# Designing a nanobody against head completion nuclease

Target, head completion nuclease: MAGRNTIKTKFECRNPAKYVGDPSNIICRSSWERFFASNLDNNPQVEKWASEEIAIKYVSPKDGEVHRYFVDFLVKFKSGKVVLVEVKPFGQTQPPQKPKKNSNKAVARYHEEYMTFAVNQAKWHAAREFCKRNGFTFEVVTENELRKLGMPI

Starting nanobody, numbered sequentially along its chain: EVQLQASGGGFVQPGGSLRLSCAASGATSRLRQAGWFRQAPGKEREFVSAIYLAIDNTHYYADSVKGRFTISRDNSKNTVYLQMNSLRAEDTATYYCAWARYITDDGDYDYWGQGTQVTVSS

The two are predicted to dock like this:
Amino acid sequence: MAGRNTIKTKFECRNPAKYVGDPSNIICRSSWERFFASNLDNNPQVEKWASEEIAIKYVSPKDGEVHRYFVDFLVKFKSGKVVLVEVKPFGQTQPPQKPKKNSNKAVARYHEEYMTFAVNQAKWHAAREFCKRNGFTFEVVTENELRKLGMPI
Amino acid sequence: EVQLQASGGGFVQPGGSLRLSCAASGATSRLRQAGWFRQAPGKEREFVSAIYLAIDNTHYYADSVKGRFTISRDNSKNTVYLQMNSLRAEDTATYYCAWARYITDDGDYDYWGQGTQVTVSS
């Protein structure tokens, strides 16, 4: 999990007319999000895009309460297709592996990783249902897709 | 802050039509979605319709109004409309417009108008 840049930075887009919202206040929370935003900004097939403009309610398995999930991106293509995108490492899309040893530290780390996975699954289930109701598509973009887009990772 | 002005209500006979409008003013740059809700006396507020302001393709209607009501917006203004056709007595309610800072389907809107009365009676 080392190596990701999580410092908030302003993203300055070259094509502000494509952005939905205030193009002077686009905040990227990682280098992966910044790279993906740059790809959307420069892609001629993208008509409109937005960052953190969609709020979807879900029930968190952590506390059983309703929370809001802000999807990383919304993308409208010139074809009319609308895609909601979450940027996430591939490993966080998979259940964590149980540790071979039952030390207190290893068990605690496993439980934290499992809860993160379960919360993400609940969010993404809610996002898929939102997309079904609206005729949108929901995608999780990992390092695999970012590499295909040219990110050197 | 955002101020909402809803108008267009009134008295109409069954089968008639009304057009409601809702204008948002003030700090409107964050607004992304508008919706219409209604509440009849003694009943809970219910969803009527919503429109996504930033992506010109998304609207949603309660089953009870599909085919009779149309939500729309003025492209140059922060104003949304509800065209209500083929009105029935059961459409009698106070109609509220609401605006949200995010695209959402939950009905947890950030700003609410004061309401406008629609009465459908012969």

All structures and outcomes here are computed predictions, unverified by experiment.

## Candidate 1

Does the binder bind better with tyrosine 52 to glutamine, threonine 58 to isoleucine and isoleucine 103 to leucine?

Prediction: No, far worse than its parent, the starting design. No reliable pose emerges, so no single edit can be blamed. In the parent's CDR2 loop, Tyr52 hydrogen-bonds to target Asn134 and joins Thr58 against target Phe136. In CDR3, Ile103 pairs backbones with target Glu53 and Ala55.

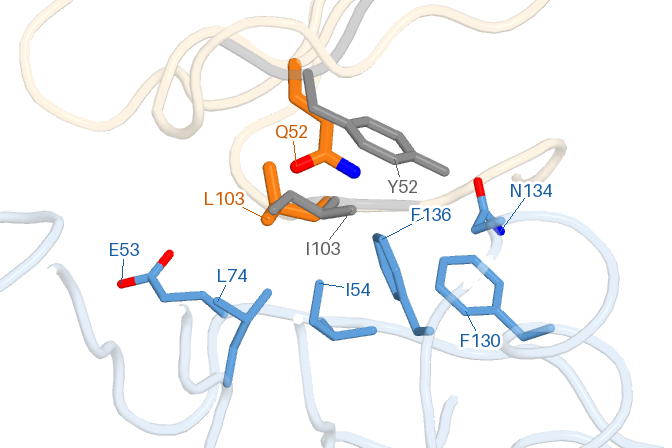
Isoleucine 103 to leucine and tyrosine 52 to glutamine near target Ile54, Asn134 and Phe136, with old side chains gray, new ones orange and target residues blue. These views use one predicted model apiece and draw its polar contacts as dashes; the text goes by what most predictions agree on, which may be fewer bonds.

## Candidate 2

Do arginine 30 to glutamate, isoleucine 103 to leucine and aspartate 106 to threonine leave the target bound more firmly?

Prediction: No, much less firmly, and the binder's placement is uncertain. Arg30 in the parent's CDR1 forms a salt bridge with target Glu53, which a glutamate could repel. However, Leu103 recurs here and may also contribute.

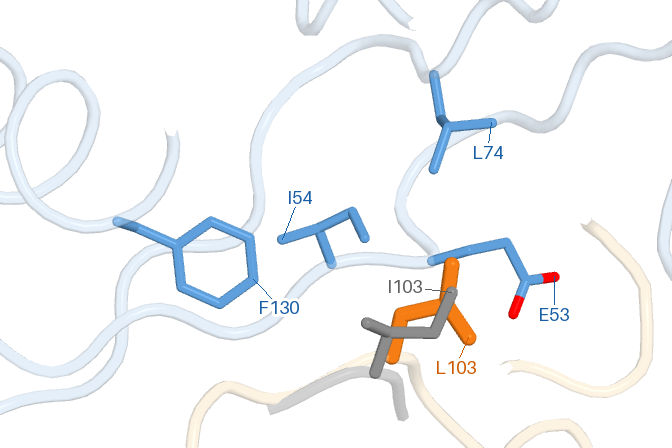
Isoleucine 103 to leucine near target Glu53, Ile54 and Leu74.

## Candidate 3

What happens to affinity when glutamine 33 to threonine is introduced?

Prediction: Affinity rises, and this becomes the parent. Neither side chain at this CDR1 position touches the target consistently, so the effect is probably indirect. Framework Tyr60 now rests against target Arg133, while binder Asp108 loses its salt bridge with target Arg68.

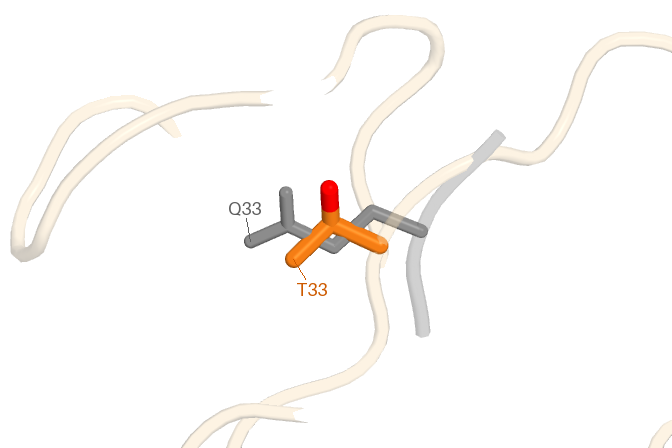
Glutamine 33 to threonine, with no target residue near enough to draw.

## Candidate 4

What is the expected effect of isoleucine 103 to tyrosine, threonine 104 to glutamine and aspartate 106 to tyrosine?

Prediction: They should enhance binding, and all three carry forward. Binder Tyr103 keeps the backbone pairing and extends its packing from target Ile54 to Glu53 and Leu74. Gln104 gives up threonine's hydrogen bond to target Ala55, and Tyr106 only grazes target Arg133. The larger ring at 103 plausibly covers more nonpolar surface, though its contribution is not isolated.

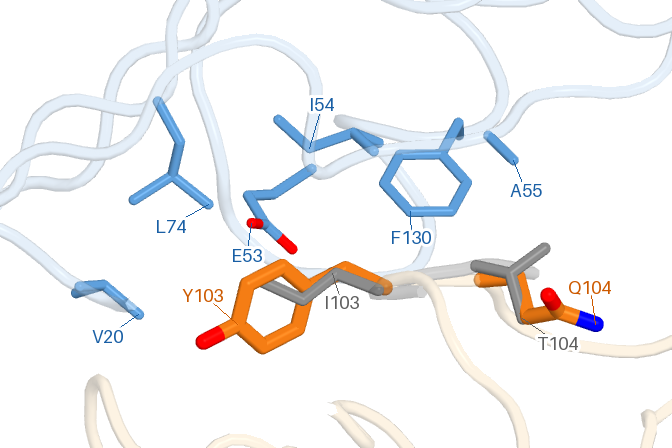
Isoleucine 103 to tyrosine and threonine 104 to glutamine near target Ile54, Ala55 and Leu74.

## Candidate 5

How does leucine 31 to serine alter recognition of the target?

Prediction: Recognition improves, and the edit is kept. Neither residue makes a lasting target contact, but neighboring Arg32 gains packing against target Glu53, and binder Asp105 gains a hydrogen bond to target Asn134. A small polar residue may let CDR1 settle more favorably.

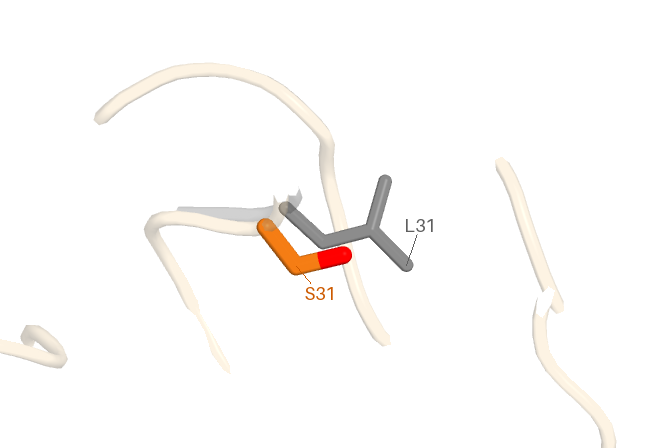
Leucine 31 to serine, with no target residue within drawing range.

## Candidate 6

Does the alanine 54 to lysine variant lose affinity?

Prediction: Yes, a great deal. The parent's CDR2 alanine just brushes target Val20 and Lys48. Lysine packs against Val20, but binder Arg32 loses that contact and binder Ile55 loses its backbone hydrogen bond to target Lys76. Despite gains elsewhere, the long, charged side chain seems to unsettle its neighbors.

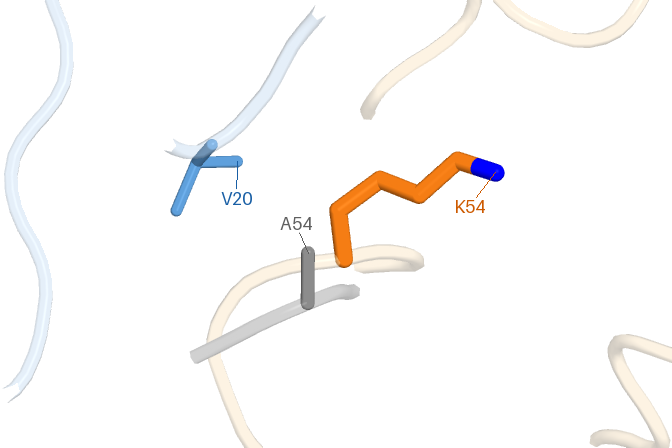
Alanine 54 to lysine beside target Val20.

## Candidate 7

Does the binder bind better with tyrosine 102 to arginine, tyrosine 103 to phenylalanine and aspartate 108 to isoleucine?

Prediction: No, far worse. Binder Arg102 keeps tyrosine's packing on target Glu53, Ala55 and Phe70 and forms a salt bridge with Glu53, but binder Arg101 loses its own. Phe103 retains the backbone pairing, while Ile108 loses a faint contact with target Lys57. The arginines may compete, though the contacts do not readily explain so large a drop.

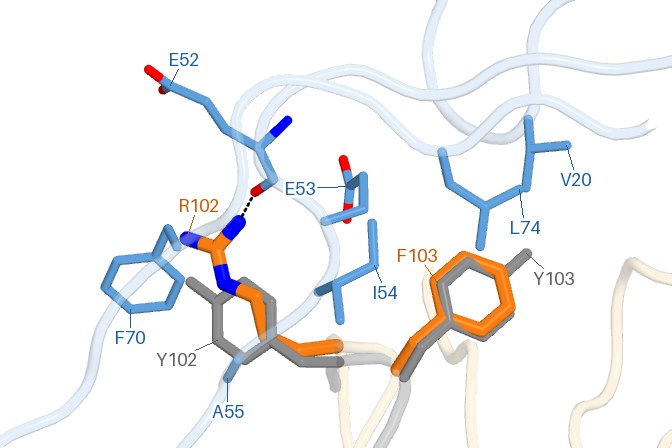
Tyrosine 103 to phenylalanine and tyrosine 102 to arginine near target Glu53, Phe70 and Leu74.

## Candidate 8

Does tyrosine 52 to leucine leave the target bound more firmly?

Prediction: No, much less firmly. Leucine still meets target Phe136 but loses both packing and a hydrogen bond with target Asn134. Binder Asp105 also loses its bond to Asn134. In this parent, tyrosine's reach and hydroxyl appear to support a polar network that leucine cannot.

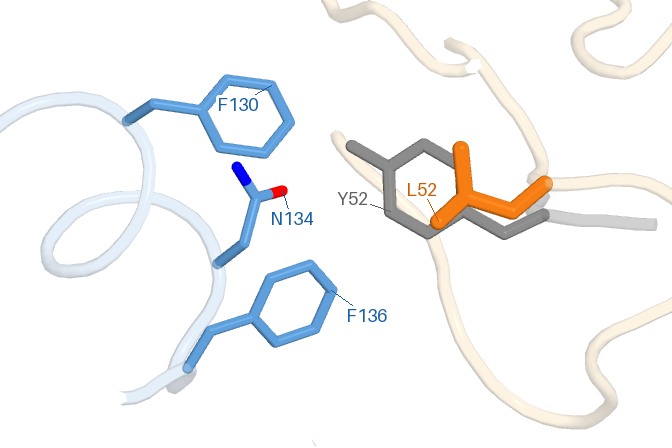
Tyrosine 52 to leucine near target Asn134 and Phe136.

## Candidate 9

What happens to affinity with arginine 101 to histidine, tyrosine 103 to threonine and tyrosine 106 to arginine?

Prediction: Affinity falls sharply, with no dependable pose. The edits remove the binder arginine that bridges to target Glu53, shrink the side chain covering target Ile54 and Leu74, and put positive charge where tyrosine meets target Arg133. Any of these could hurt.

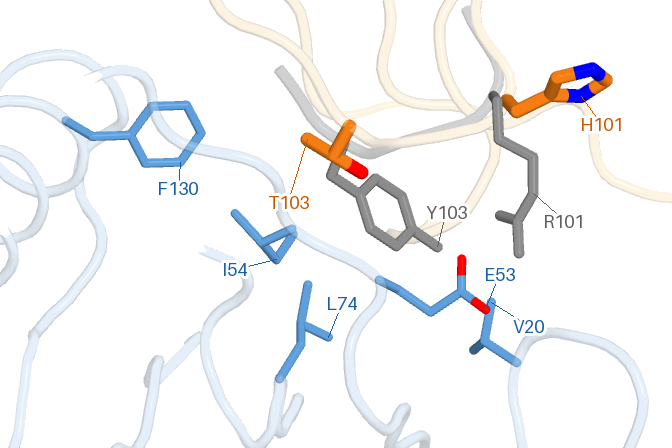
Tyrosine 103 to threonine and arginine 101 to histidine near target Glu53, Ile54 and Leu74.

## Candidate 10

How are alanine 54 to lysine, tyrosine 103 to isoleucine and glutamine 104 to threonine expected to affect binding?

Prediction: They should diminish it. Binder Ile103 keeps the backbone pairing but no longer packs against target Glu53 or Leu74, and Thr104 remains peripheral. Binder Lys54 again takes over target Val20 from binder Arg32. The loss is milder than with lysine alone, suggesting that its cost depends on context.

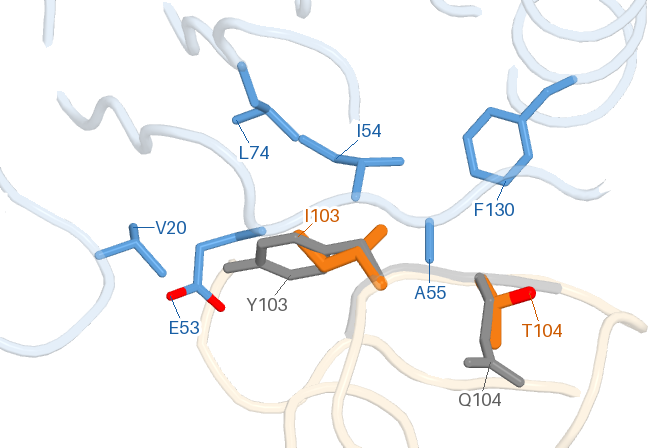
Tyrosine 103 to isoleucine and glutamine 104 to threonine near target Glu53, Ile54 and Leu74.

## Candidate 11

How do tyrosine 52 to leucine, tyrosine 103 to histidine and glycine 107 to tyrosine alter recognition?

Prediction: Recognition worsens greatly. Binder Leu52 again loses target Asn134, although binder Tyr60 now bonds to it. His103 adds a hydrogen bond to the backbone of target Glu53 but loses target Leu74, and Tyr107 finds no steady partner. Leu52 is costly alone, so the other edits' effects remain unclear.

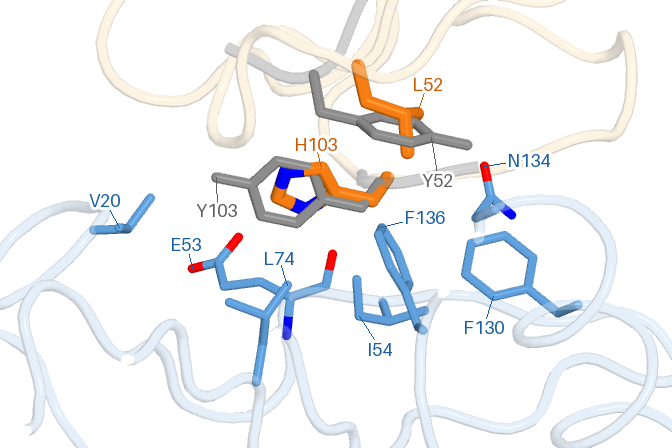
Tyrosine 103 to histidine and tyrosine 52 to leucine near target Glu53, Leu74 and Asn134.

## Candidate 12

Does the variant with asparagine 57 to glycine, threonine 58 to isoleucine and glycine 107 to histidine lose affinity?

Prediction: No, it gains affinity and becomes the parent. Binder Ile58 offers a more hydrophobic partner for target Phe136, Gly57 still skims target Lys76, and His107 makes no steady contact. Binder Tyr52 leaves target Asn134 and Phe136, while binder Tyr60 hydrogen-bonds to Asn134. Glycine's flexibility may help CDR2 reseat, but the edits share the credit.

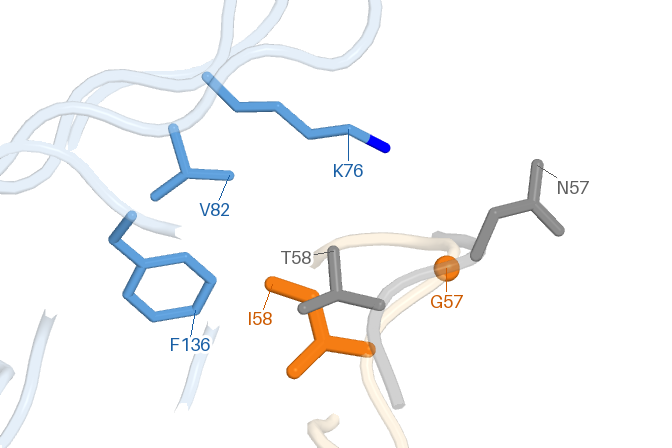
Threonine 58 to isoleucine and asparagine 57 to glycine near target Lys76, Val82 and Phe136.

## Candidate 13

Does the binder bind better with glycine 57 to proline, aspartate 105 to threonine and tyrosine 106 to phenylalanine?

Prediction: No, far worse, and no convincing pose forms. Threonine lacks the charge that pairs the parent's Asp105 with target Arg133. Phenylalanine lacks the hydroxyl of Tyr106, which by now hydrogen-bonds to target Arg68. Proline may also constrain CDR2.

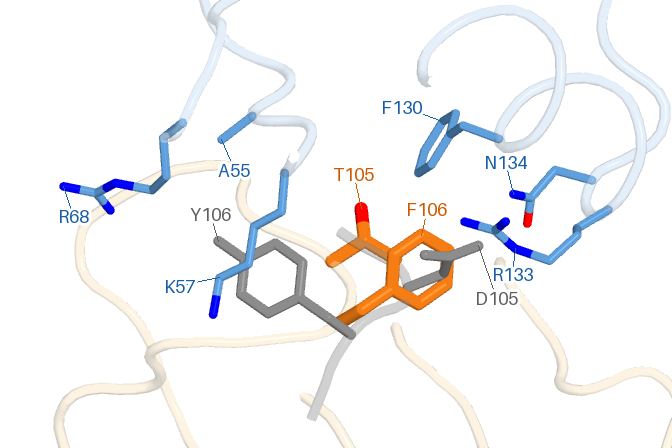
Tyrosine 106 to phenylalanine and aspartate 105 to threonine near target Arg68, Arg133 and Asn134.

## Candidate 14

Does aspartate 105 to glutamate leave the target bound more firmly?

Prediction: No, less firmly. Glutamate preserves the contacts with target Phe130, Arg133 and Asn134, but neighboring Tyr106 loses target Ala55, Lys57 and Arg68. The extra carbon probably shifts CDR3, so length seems to matter even when charge is conserved.

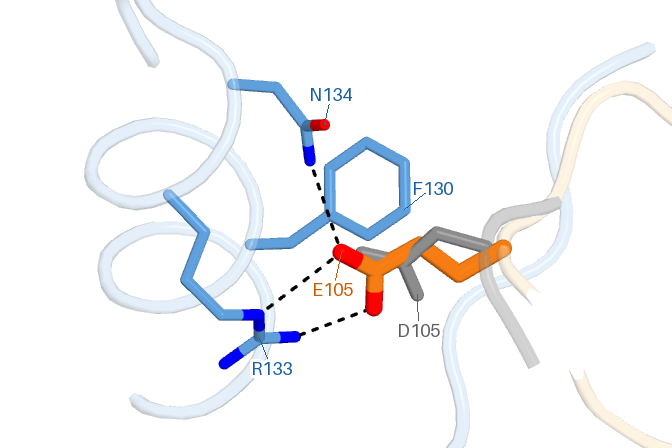
Aspartate 105 to glutamate beside target Phe130, Arg133 and Asn134.

## Candidate 15

What happens to affinity with arginine 101 to proline, aspartate 105 to asparagine and tyrosine 106 to histidine?

Prediction: Affinity falls steeply, and the pose is unresolved. The binder loses two charges that pair with target Glu53 and Arg133, along with the tyrosine that reaches target Arg68. Their separate costs are unknown.

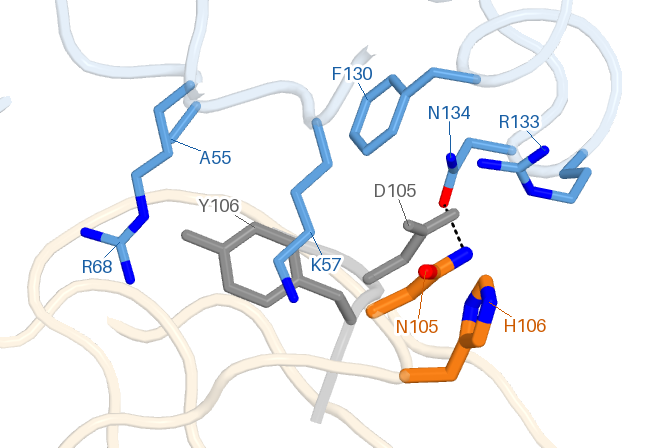
Aspartate 105 to asparagine and tyrosine 106 to histidine near target Lys57, Arg68 and Arg133.

## Candidate 16

What is the expected effect of isoleucine 55 to threonine, glycine 57 to tyrosine and tyrosine 102 to asparagine?

Prediction: They should greatly diminish binding, leaving no trustworthy pose. The parent's Ile55 packs against target Val20, Lys48 and Leu74, and its Tyr102 against target Glu53, Ala55 and Phe70. Smaller polar replacements probably cover both patches poorly, while Tyr57 may restrict CDR2.

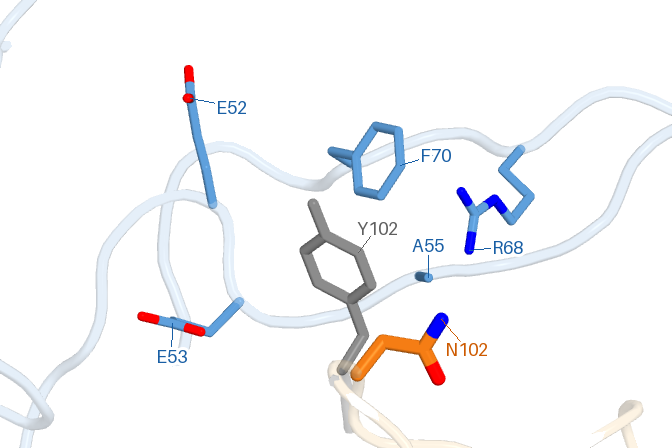
Tyrosine 102 to asparagine, overlaid on the parent's pose, near target Glu53, Ala55 and Phe70.

## What the predictions favor

Candidate 12 is the best overall, predicted to bind far better than the start. It combines the edits of candidates 3, 4, 5 and 12.

Final sequence: EVQLQASGGGFVQPGGSLRLSCAASGATSRSRTAGWFRQAPGKEREFVSAIYLAIDGIHYYADSVKGRFTISRDNSKNTVYLQMNSLRAEDTATYYCAWARYYQDYHDYDYWGQGTQVTVSS

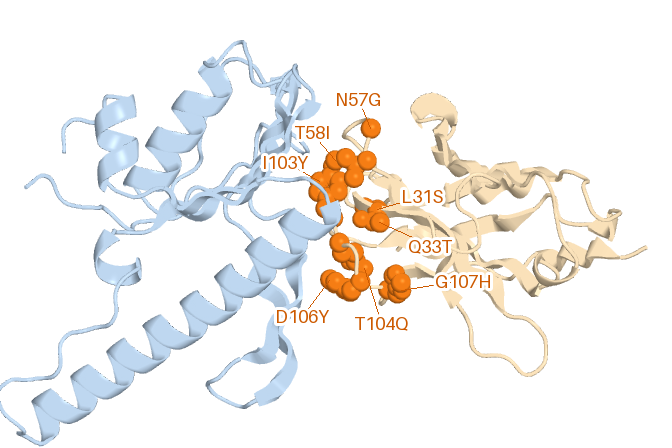
The final complex, with the target pale blue, the binder pale orange and side chains that differ from the start as orange spheres.

The predictions favor a CDR3 that pairs backbones with target Glu53 and Ala55. Binder Tyr102 covers target Phe70, and Tyr103 covers target Val20, Ile54 and Leu74. Hydrophobic CDR2 side chains complete the packing, with Ile55 on target Val20 and Leu74, and Ile58 on target Phe136.

Around this core, the modelled interface pairs opposite charges. Binder Arg32 and Arg101 meet target Glu53, a short Asp105 meets target Arg133, and Asp108 meets target Lys57. Binder Tyr60 and Tyr106 supply hydrogen bonds to target Asn134 and Arg68. Away from direct contact, the binder benefits from Ser31 and Thr33.

Single edits argue against leucine at binder position 52, lysine at 54 and glutamate at 105. With less certainty, combined edits argue against shrinking the binder's tyrosines at 102 and 103 or removing the charges at 101 and 105.